# Mutating a helical minibinder against an M67 family metallopeptidase

The starting design was a 92-residue minibinder that laid its first two helices against an M67 family metallopeptidase from the Terrabacteria group. All structures and binding effects here were computed, not measured.

Target sequence: MVELPRTLYEEIVGHAQAGWPDEVCGLIGGQSRPDRTYRIANTAETPQVRYLMDPAEQFAAMMDIEGRGWVLYGIYHSHPSTEAYPSATDRGLAFYPDAVYLICSLADREKPVLRAFMIIDDEVREQGLRITEADPGAPDSSKVRSTFP

Starting binder: QEEKEKQIESFKKALRLMKKYIEKRKAKGGPIDSKLIRNFLRYLVRTMSSRSREEKREAFEEVVTDEEFQELFDEVVEEEEERRRRRRRRRR

Predicted structure:
Amino acid sequence: MVELPRTLYEEIVGHAQAGWPDEVCGLIGGQSRPDRTYRIANTAETPQVRYLMDPAEQFAAMMDIEGRGWVLYGIYHSHPSTEAYPSATDRGLAFYPDAVYLICSLADREKPVLRAFMIIDDEVREQGLRITEADPGAPDSSKVRSTFP
Amino acid sequence: QEEKEKQIESFKKALRLMKKYIEKRKAKGGPIDSKLIRNFLRYLVRTMSSRSREEKREAFEEVVTDEEFQELFDEVVEEEEERRRRRRRRRR
């Protein structure tokens, strides 16, 4: 089960929307939970159907993650026109078996779909995804949560 | 041809950042073979899969002189070549 704070969810979807019709990508730093997104430039030759993280930006983000005492919690990218599921190419470029892979589909731009996966040795295992509100344990962050369809 | 030069320059730029990071880590007595470094090298090597082993090594050696880092790079390149051989057999 991946518990993704709403603020990070909105950052990922907002990035995907802003980059449409190109794929976007980024990293997620954290420890036991996701804490921060890092937008990374997509340098693929055909960005509408592929992503390739700029290597320097990727490594710089990884250094920041480590410097905060975090691990690489996850990796995200978007599919501007296809479903939220890893392609064969996505699986072949999945080098972080301990990280969660999040894919945001904008096949219906009015209804973004975000799904989470573990990818280990080319095997895809979907993970449950729950969008969470502010941490109830933080005194100044405690807020009344609203739930609706 | 220009795309190939851009690809190699991007590879070298990432290696320069890694070099600085590894130097800092060694100064603090830390190992260079960490999960972070190894996984990023795997990513970097696979993004260069259209280049020969010799082309990757030449570009790498232009930036990196640290013997321990070179040994890690060689291990990762060999791992990637073995992975590609296994995938070709399974996809037949």
């Amino acid at each position: 089960m991946v518990e993704l704070p709403r603020t990070l969810y909105e950052e990922i979807v907002g990035h995907a929307q802003a980059g449409w019709p190109d794929e976007v990508c980024g990293l997620i730093g954290g420890q036991s939970r996701p804490d921060r997104t890092y937008r990374i430039a997509n340098t693929a030759e055909t960005p509408q159907v592929r992503y390739l993280m700029d290597p320097a930006e990727q490594f710089a983000a990884m250094m920041d993650i480590e410097g905060r005492g975090w691990v690489l919690y996850g990796i995200y990218h978007s599919h501007p026109s296809t479903e939220a599921y890893p392609s064969a190419t996505d699986r072949g470029l999945a080098f972080y078996p301990d990280a969660v892979y999040l894919i945001c589909s904008l096949a219906d731009r009015e209804k973004p779909v975000l799904r989470a996966f573990m990818i280990i040795d080319d095997e895809v295992r979907e993970q449950g995804l729950r969008i969470t509100e502010a941490d109830p344990g933080a005194p100044d962050s405690s807020k009344v949560r609203s739930t609706f369809p | 041809q220009e795309e190939k030069e851009k690809q190699i320059e991007s590879f070298k730029k990432a290696l320069r950042l890694m070099k600085k990071y590894i130097e800092k880590r060694k100064a603090k007595g830390g190992p260079i073979d960490s999960k972070l470094i190894r996984n990023f090298l795997r990513y970097l090597v696979r993004t260069m899969s259209s280049r020969s082993r010799e082309e990757k090594r030449e570009a790498f050696e232009e930036v990196v002189t640290d013997e321990e880092f070179q040994e890690l790079f060689d291990e990762v390149v060999e791992e990637e070549e073995e992975r590609r051989r296994r995938r070709r057999r399974r996809r037949r």

The binder's A14, L17, M18, Y21, L36, F40 and L44 gathered around a target helix presenting P55, A56, F59, M62 and M63. Along binder helix 2, N39, R42, Y43 and R46 met a second target patch around L93, F95 and Y96. Each trial mutated the best design so far, the incumbent, and was compared with it.

## Trial 1: S10->R and M18->V

Both mutations fell in helix 1, where S10 grazed the target's D54 and P55, and M18 rested on its F59. Carrying the pair, the binder was predicted to bind better than the start, and it became the incumbent.

R10 reached target T43 and P55, while V18 kept the contact with F59, now shared by binder L36 and I37. The longer arginine may have added surface, or the compact valine may have let its neighbors close in, but neither was tested alone.

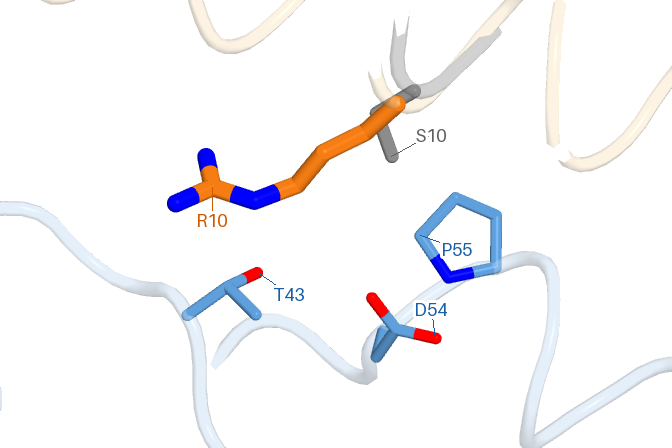
S10->R beside target T43, D54 and P55, with the old side chain gray, the new one orange and target residues blue. Dashes in these pictures mark polar contacts in a single prediction; the description keeps to bonds found in a majority of the models.

## Trial 2: Q1->N

Q1, at the binder's N-terminus, had no lasting contact with the target. With this amide side chain shortened, predicted affinity rose, and the mutation was kept.

N1 made no lasting contact either. Elsewhere, binder Y21 settled against target E66, and Y43 replaced T47 as the partner of target L52. These distant shifts offered no clear explanation for the gain.

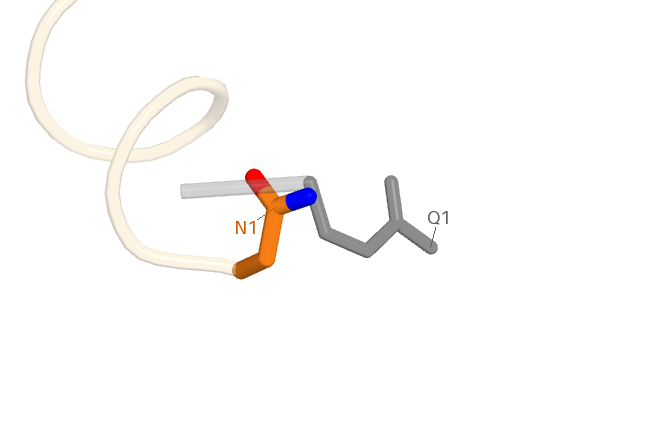
Q1->N, with no target residue near enough to draw.

## Trial 3: E3->K, K13->Y, A14->P and R90->M

In helix 1, E3 lay against the target's like-charged E45, K13 against its A56, and A14 against its P55 and A56. R90 in helix 4 formed a salt bridge with target D122. The four mutations rendered the binder far less potent in the prediction, so the incumbent stayed.

K3 and M90 lost hold of the target, and Y13 only brushed A56. P14 still met P55, but binder R10 lost its contacts. Proline lacks the backbone NH that a helix needs and may have distorted helix 1, though the other mutations could have contributed.

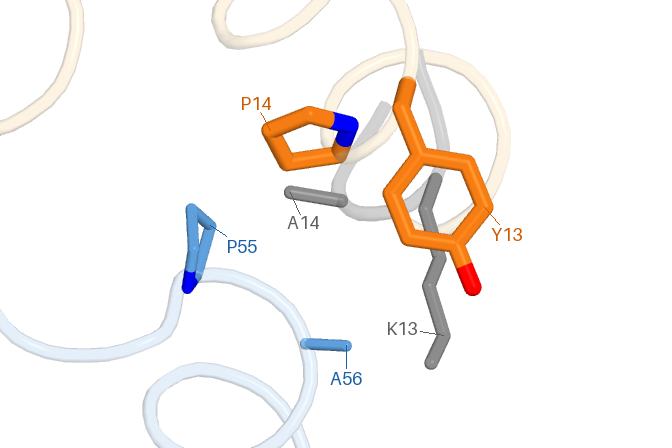
A14->P and K13->Y beside target P55 and A56.

## Trial 4: T65->S

T65 sat in a binder loop without a steady partner on the target. Carrying serine there, the binder was predicted to bind about as well as the incumbent, which was retained.

S65 also stayed clear of the target, so the missing methyl group probably mattered little.

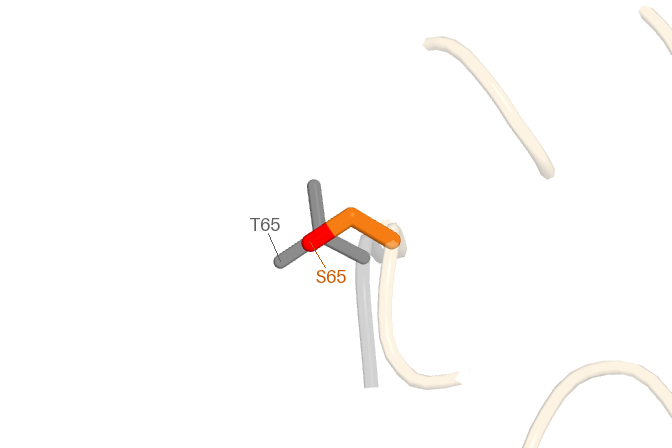
T65->S, with no target residue within drawing range.

## Trial 5: K6->R and N39->G

K6 in helix 1 had no regular target contact, while N39 in helix 2 leaned on target Y96. When both were mutated, computed affinity fell, and the pair was dropped.

R6 found no partner, and G39 only skimmed target F95 and Y96. Glycine was the likelier cause, since it removes a side chain and tends to loosen a helix, but this trial could not separate the two.

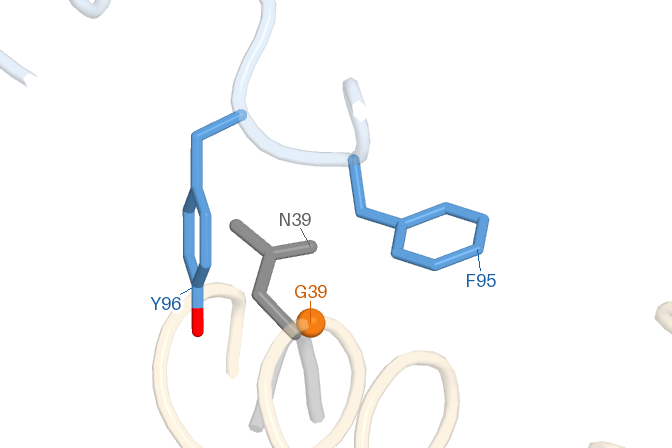
N39->G beside target F95 and Y96.

## Trial 6: A14->Y, L17->Y, F40->H and R46->M

Binder A14 and L17 together covered target P55, A56 and F59. In helix 2, F40 nestled among target P55, Q58, F59 and M62, and R46 lay along target L93 and F95. These mutations left the binder far less potent by prediction, and none was kept.

No reliable bound arrangement emerged, so new contacts could not be read. Two bulky tyrosines and a more polar histidine may have disrupted a snug hydrophobic interface, but no single mutation could be blamed.

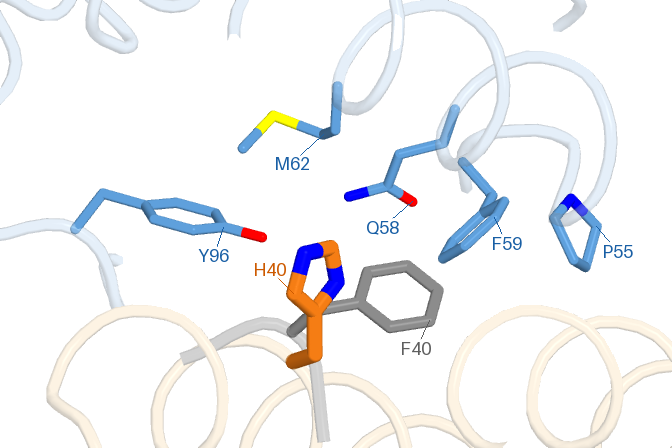
F40->H with target P55, Q58, F59, M62 and Y96.

## Trial 7: E3->R, K13->A, Y21->F and R87->E

Binder E3 touched target E45, and K13 touched target A56. Y21 lay on the target's F59, M63 and E66, hydrogen-bonding to the last, while R87 in helix 4 paired with target D122. Carrying all four mutations, the binder was expected to bind worse than the incumbent, and it was set aside.

R3 gained a salt bridge to E45, as did binder R10 to target D54. However, F21 kept its packing without the hydrogen bond, A13 scarcely reached A56, and E87 lost D122. The losses apparently outweighed the new charge pairs.

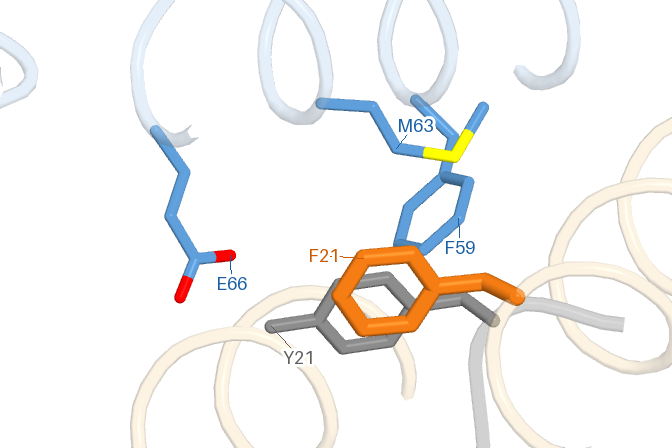
Y21->F beside target F59, M63 and E66.

## Trial 8: A14->G

The methyl group of A14, in helix 1, fitted against target P55 and A56. With that methyl removed, modelled affinity fell, and the incumbent kept its alanine.

G14 made only glancing contact with P55, and neighboring binder K13 came off A56. Alanine probably supplied both close packing and helix stability.

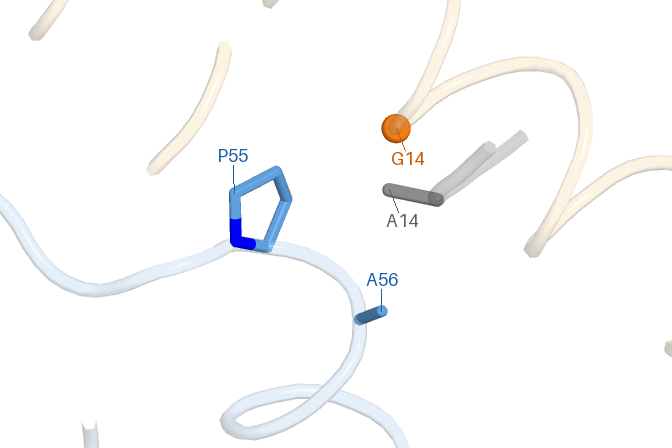
A14->G beside target P55 and A56.

## Trial 9: A14->M and N39->H

Binder A14 faced target P55 and A56, and N39 faced target Y96. Enlarging both rendered the binder far less potent in the calculation, and the variant was discarded.

The binder could not be placed on the target with confidence. As in trial 6, a large residue at position 14 suggested crowding, although H39 could also have been responsible.

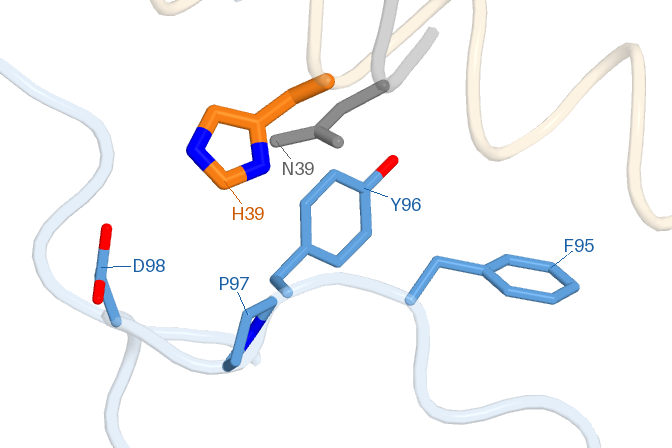
N39->H with target F95, Y96, P97 and D98.

## Trial 10: E3->R, A14->G, L36->M and L44->Q

In helix 1, E3 adjoined target E45, and A14 met target P55 and A56. In helix 2, L36 touched the target's F59 and M62, and L44 its P55. Carrying these four mutations, the binder was predicted to bind better, and it became the incumbent.

M36 stretched across target F59, M62, M63 and E66. Q44 kept P55 and added hydrogen bonds to target Q58 and the M53 backbone. R3 lay on E45 without the former charge conflict, while G14 hardly met P55 and A56. Binder Y21 lost its hold on E66, and K35 its salt bridge to target D98.

Because G14 alone had been unfavorable, the wider packing, hydrogen bonds and charge reversal plausibly compensated for it, in unknown shares.

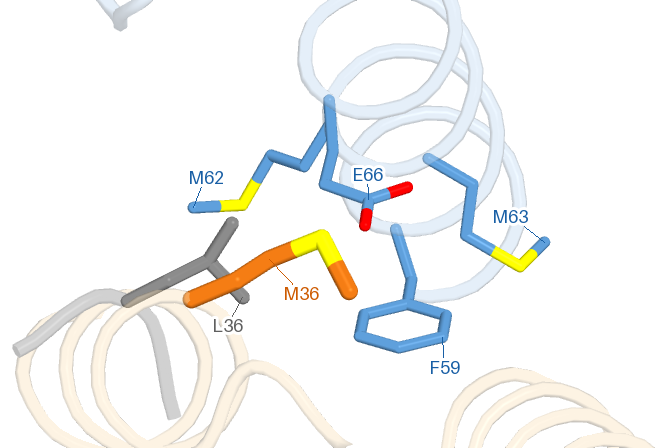
L36->M beside target F59, M62, M63 and E66.

## Trial 11: L17->V, F40->A, R46->Y and R86->K

Binder L17 covered target A56, F59 and M63, and F40 contacted target P55, Q58, F59 and M62. R46 lay on target L93 and F95 and hydrogen-bonded to the A94 backbone, while R86 in helix 4 grazed target D121. With the four mutations, predicted affinity fell sharply, and the incumbent stood.

V17 lost M63, and A40 retained only F59. Y46 lay on target G92, L93 and F95 without the hydrogen bond, and K86 had no steady partner. Hollowing out the hydrophobic center was a likely cause, though it was not isolated.

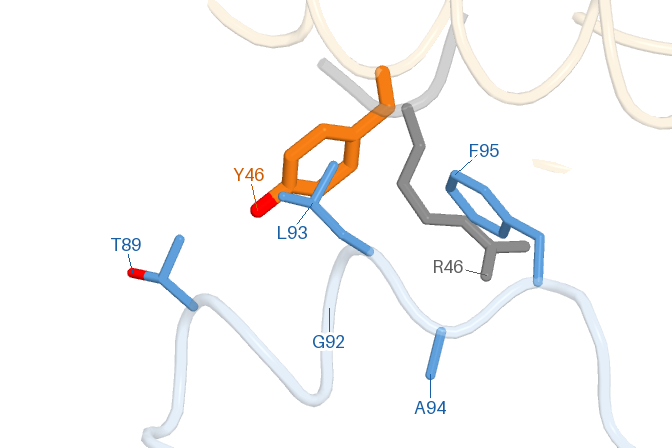
R46->Y with target T89, G92, L93, A94 and F95.

## Trial 12: N39->G

N39 in helix 2 still rested on target Y96. Glycine, introduced alone this time, made the binder less potent by prediction and was not adopted.

G39 again only brushed target F95 and Y96. This supported the reading of trial 5: lost packing, a looser helix or both probably carried a cost.

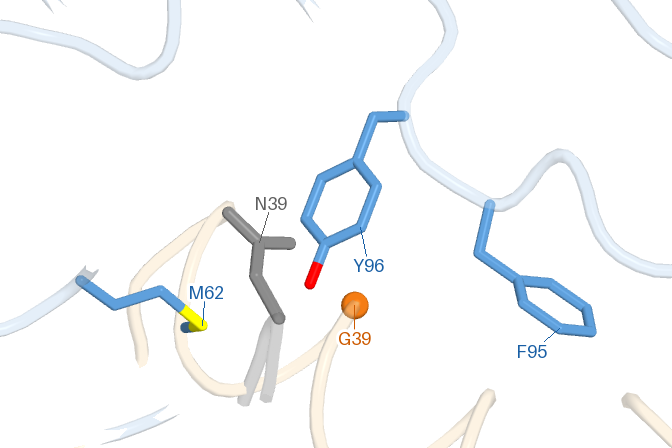
N39->G with target M62, F95 and Y96.

## Trial 13: K13->A

K13 in helix 1 lay against target A56. Carrying alanine instead, the binder was computed to bind worse than the incumbent, so lysine stayed.

A13 had no stable target contact, and a new salt bridge from binder R3 to target E45 did not rescue the variant. Lysine's long aliphatic stem probably provided packing beyond alanine's reach.

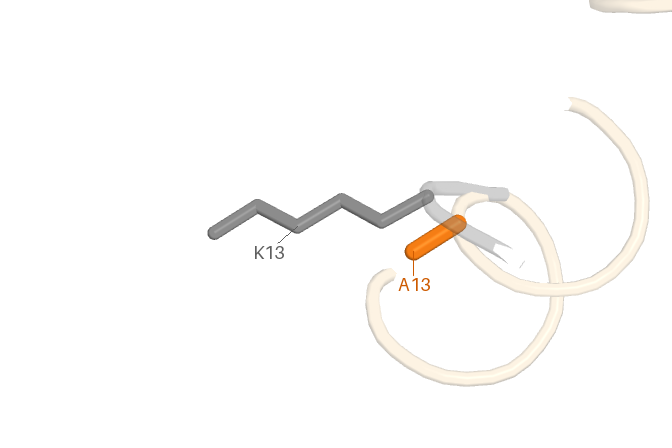
K13->A, with the old binder laid onto the new pose and no target residue close enough to draw.

## Trial 14: D33->N

D33, in a binder loop, touched target E66 despite their shared negative charge. When it became a neutral amide, modelled affinity fell, and the mutation was dropped.

N33 made no persistent target contact. Relieving repulsion might have been expected to help, so apart from the lost touch on E66, the contacts did not explain the result.

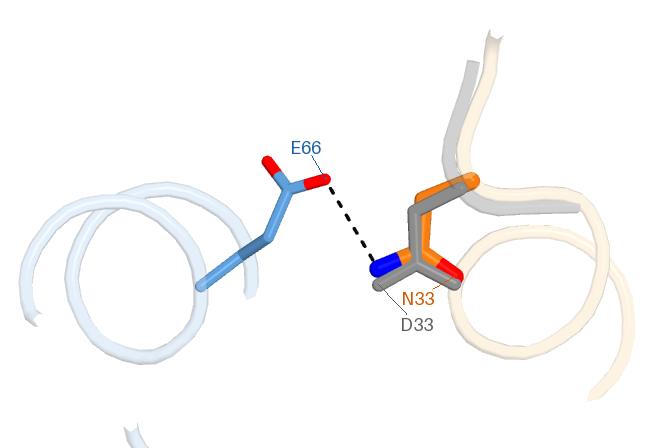
D33->N beside target E66.

## Trial 15: V18->F

V18 in helix 1 sat against target F59. Phenylalanine there rendered the binder less potent in the prediction, leaving the incumbent in place.

F18 still met F59, but binder I37 lost that contact, and D33 left target E66. Since I37 had also lacked the contact alongside the original M18, a larger residue here may have kept it away.

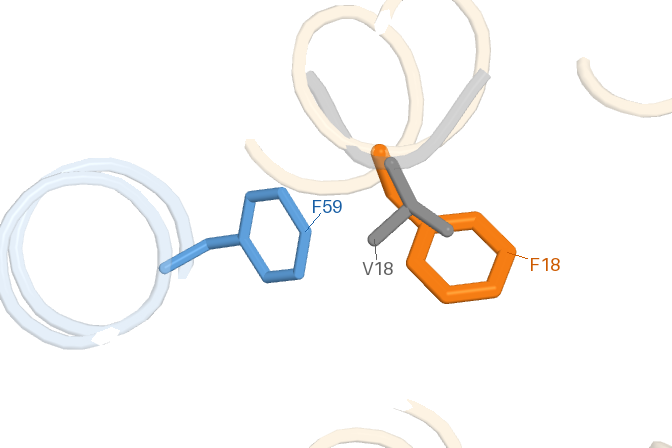
V18->F beside target F59.

## The resulting design

The best design overall came from trial 10 and carried Q1->N, E3->R, S10->R, A14->G, M18->V, L36->M and L44->Q. It was predicted to bind far better than the start, with a confidently modelled interface.

Final binder: NERKEKQIERFKKGLRLVKKYIEKRKAKGGPIDSKMIRNFLRYQVRTMSSRSREEKREAFEEVVTDEEFQELFDEVVEEEEERRRRRRRRRR

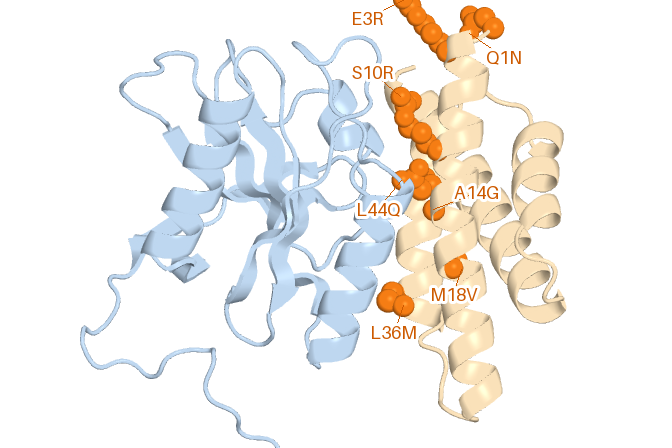
The whole final complex, with the target pale blue, the binder pale orange and side chains that differ from the start as orange spheres.

## What this target wants from a binder

The predictions favored close hydrophobic packing around target P55, F59, M62 and M63, supplied by binder L17, Y21, M36, I37 and F40, with compact valine preferred over phenylalanine at 18. Beside that core, binder Y43 and Q44 offered hydrogen bonds to the target's M53 backbone, and Q44 another to its Q58. The target's L93, F95 and Y96 patch was covered by binder N39, R42, Y43 and R46.

At the rim, the favored design used long, basic side chains: R3, R10 and K13 for packing, and R25 and R87 for salt bridges to target E66 and D122. R3, R10, M36 and Q44 were supported only as parts of combinations.

The predictions disfavored trimming binder K13 or N39 and replacing D33 with asparagine. Combinations that changed L17, F40 and R46 together, or put proline or a bulky residue at 14, fared especially poorly. Position 14 appeared to need a small residue, and alanine was favored over glycine in the only direct comparison.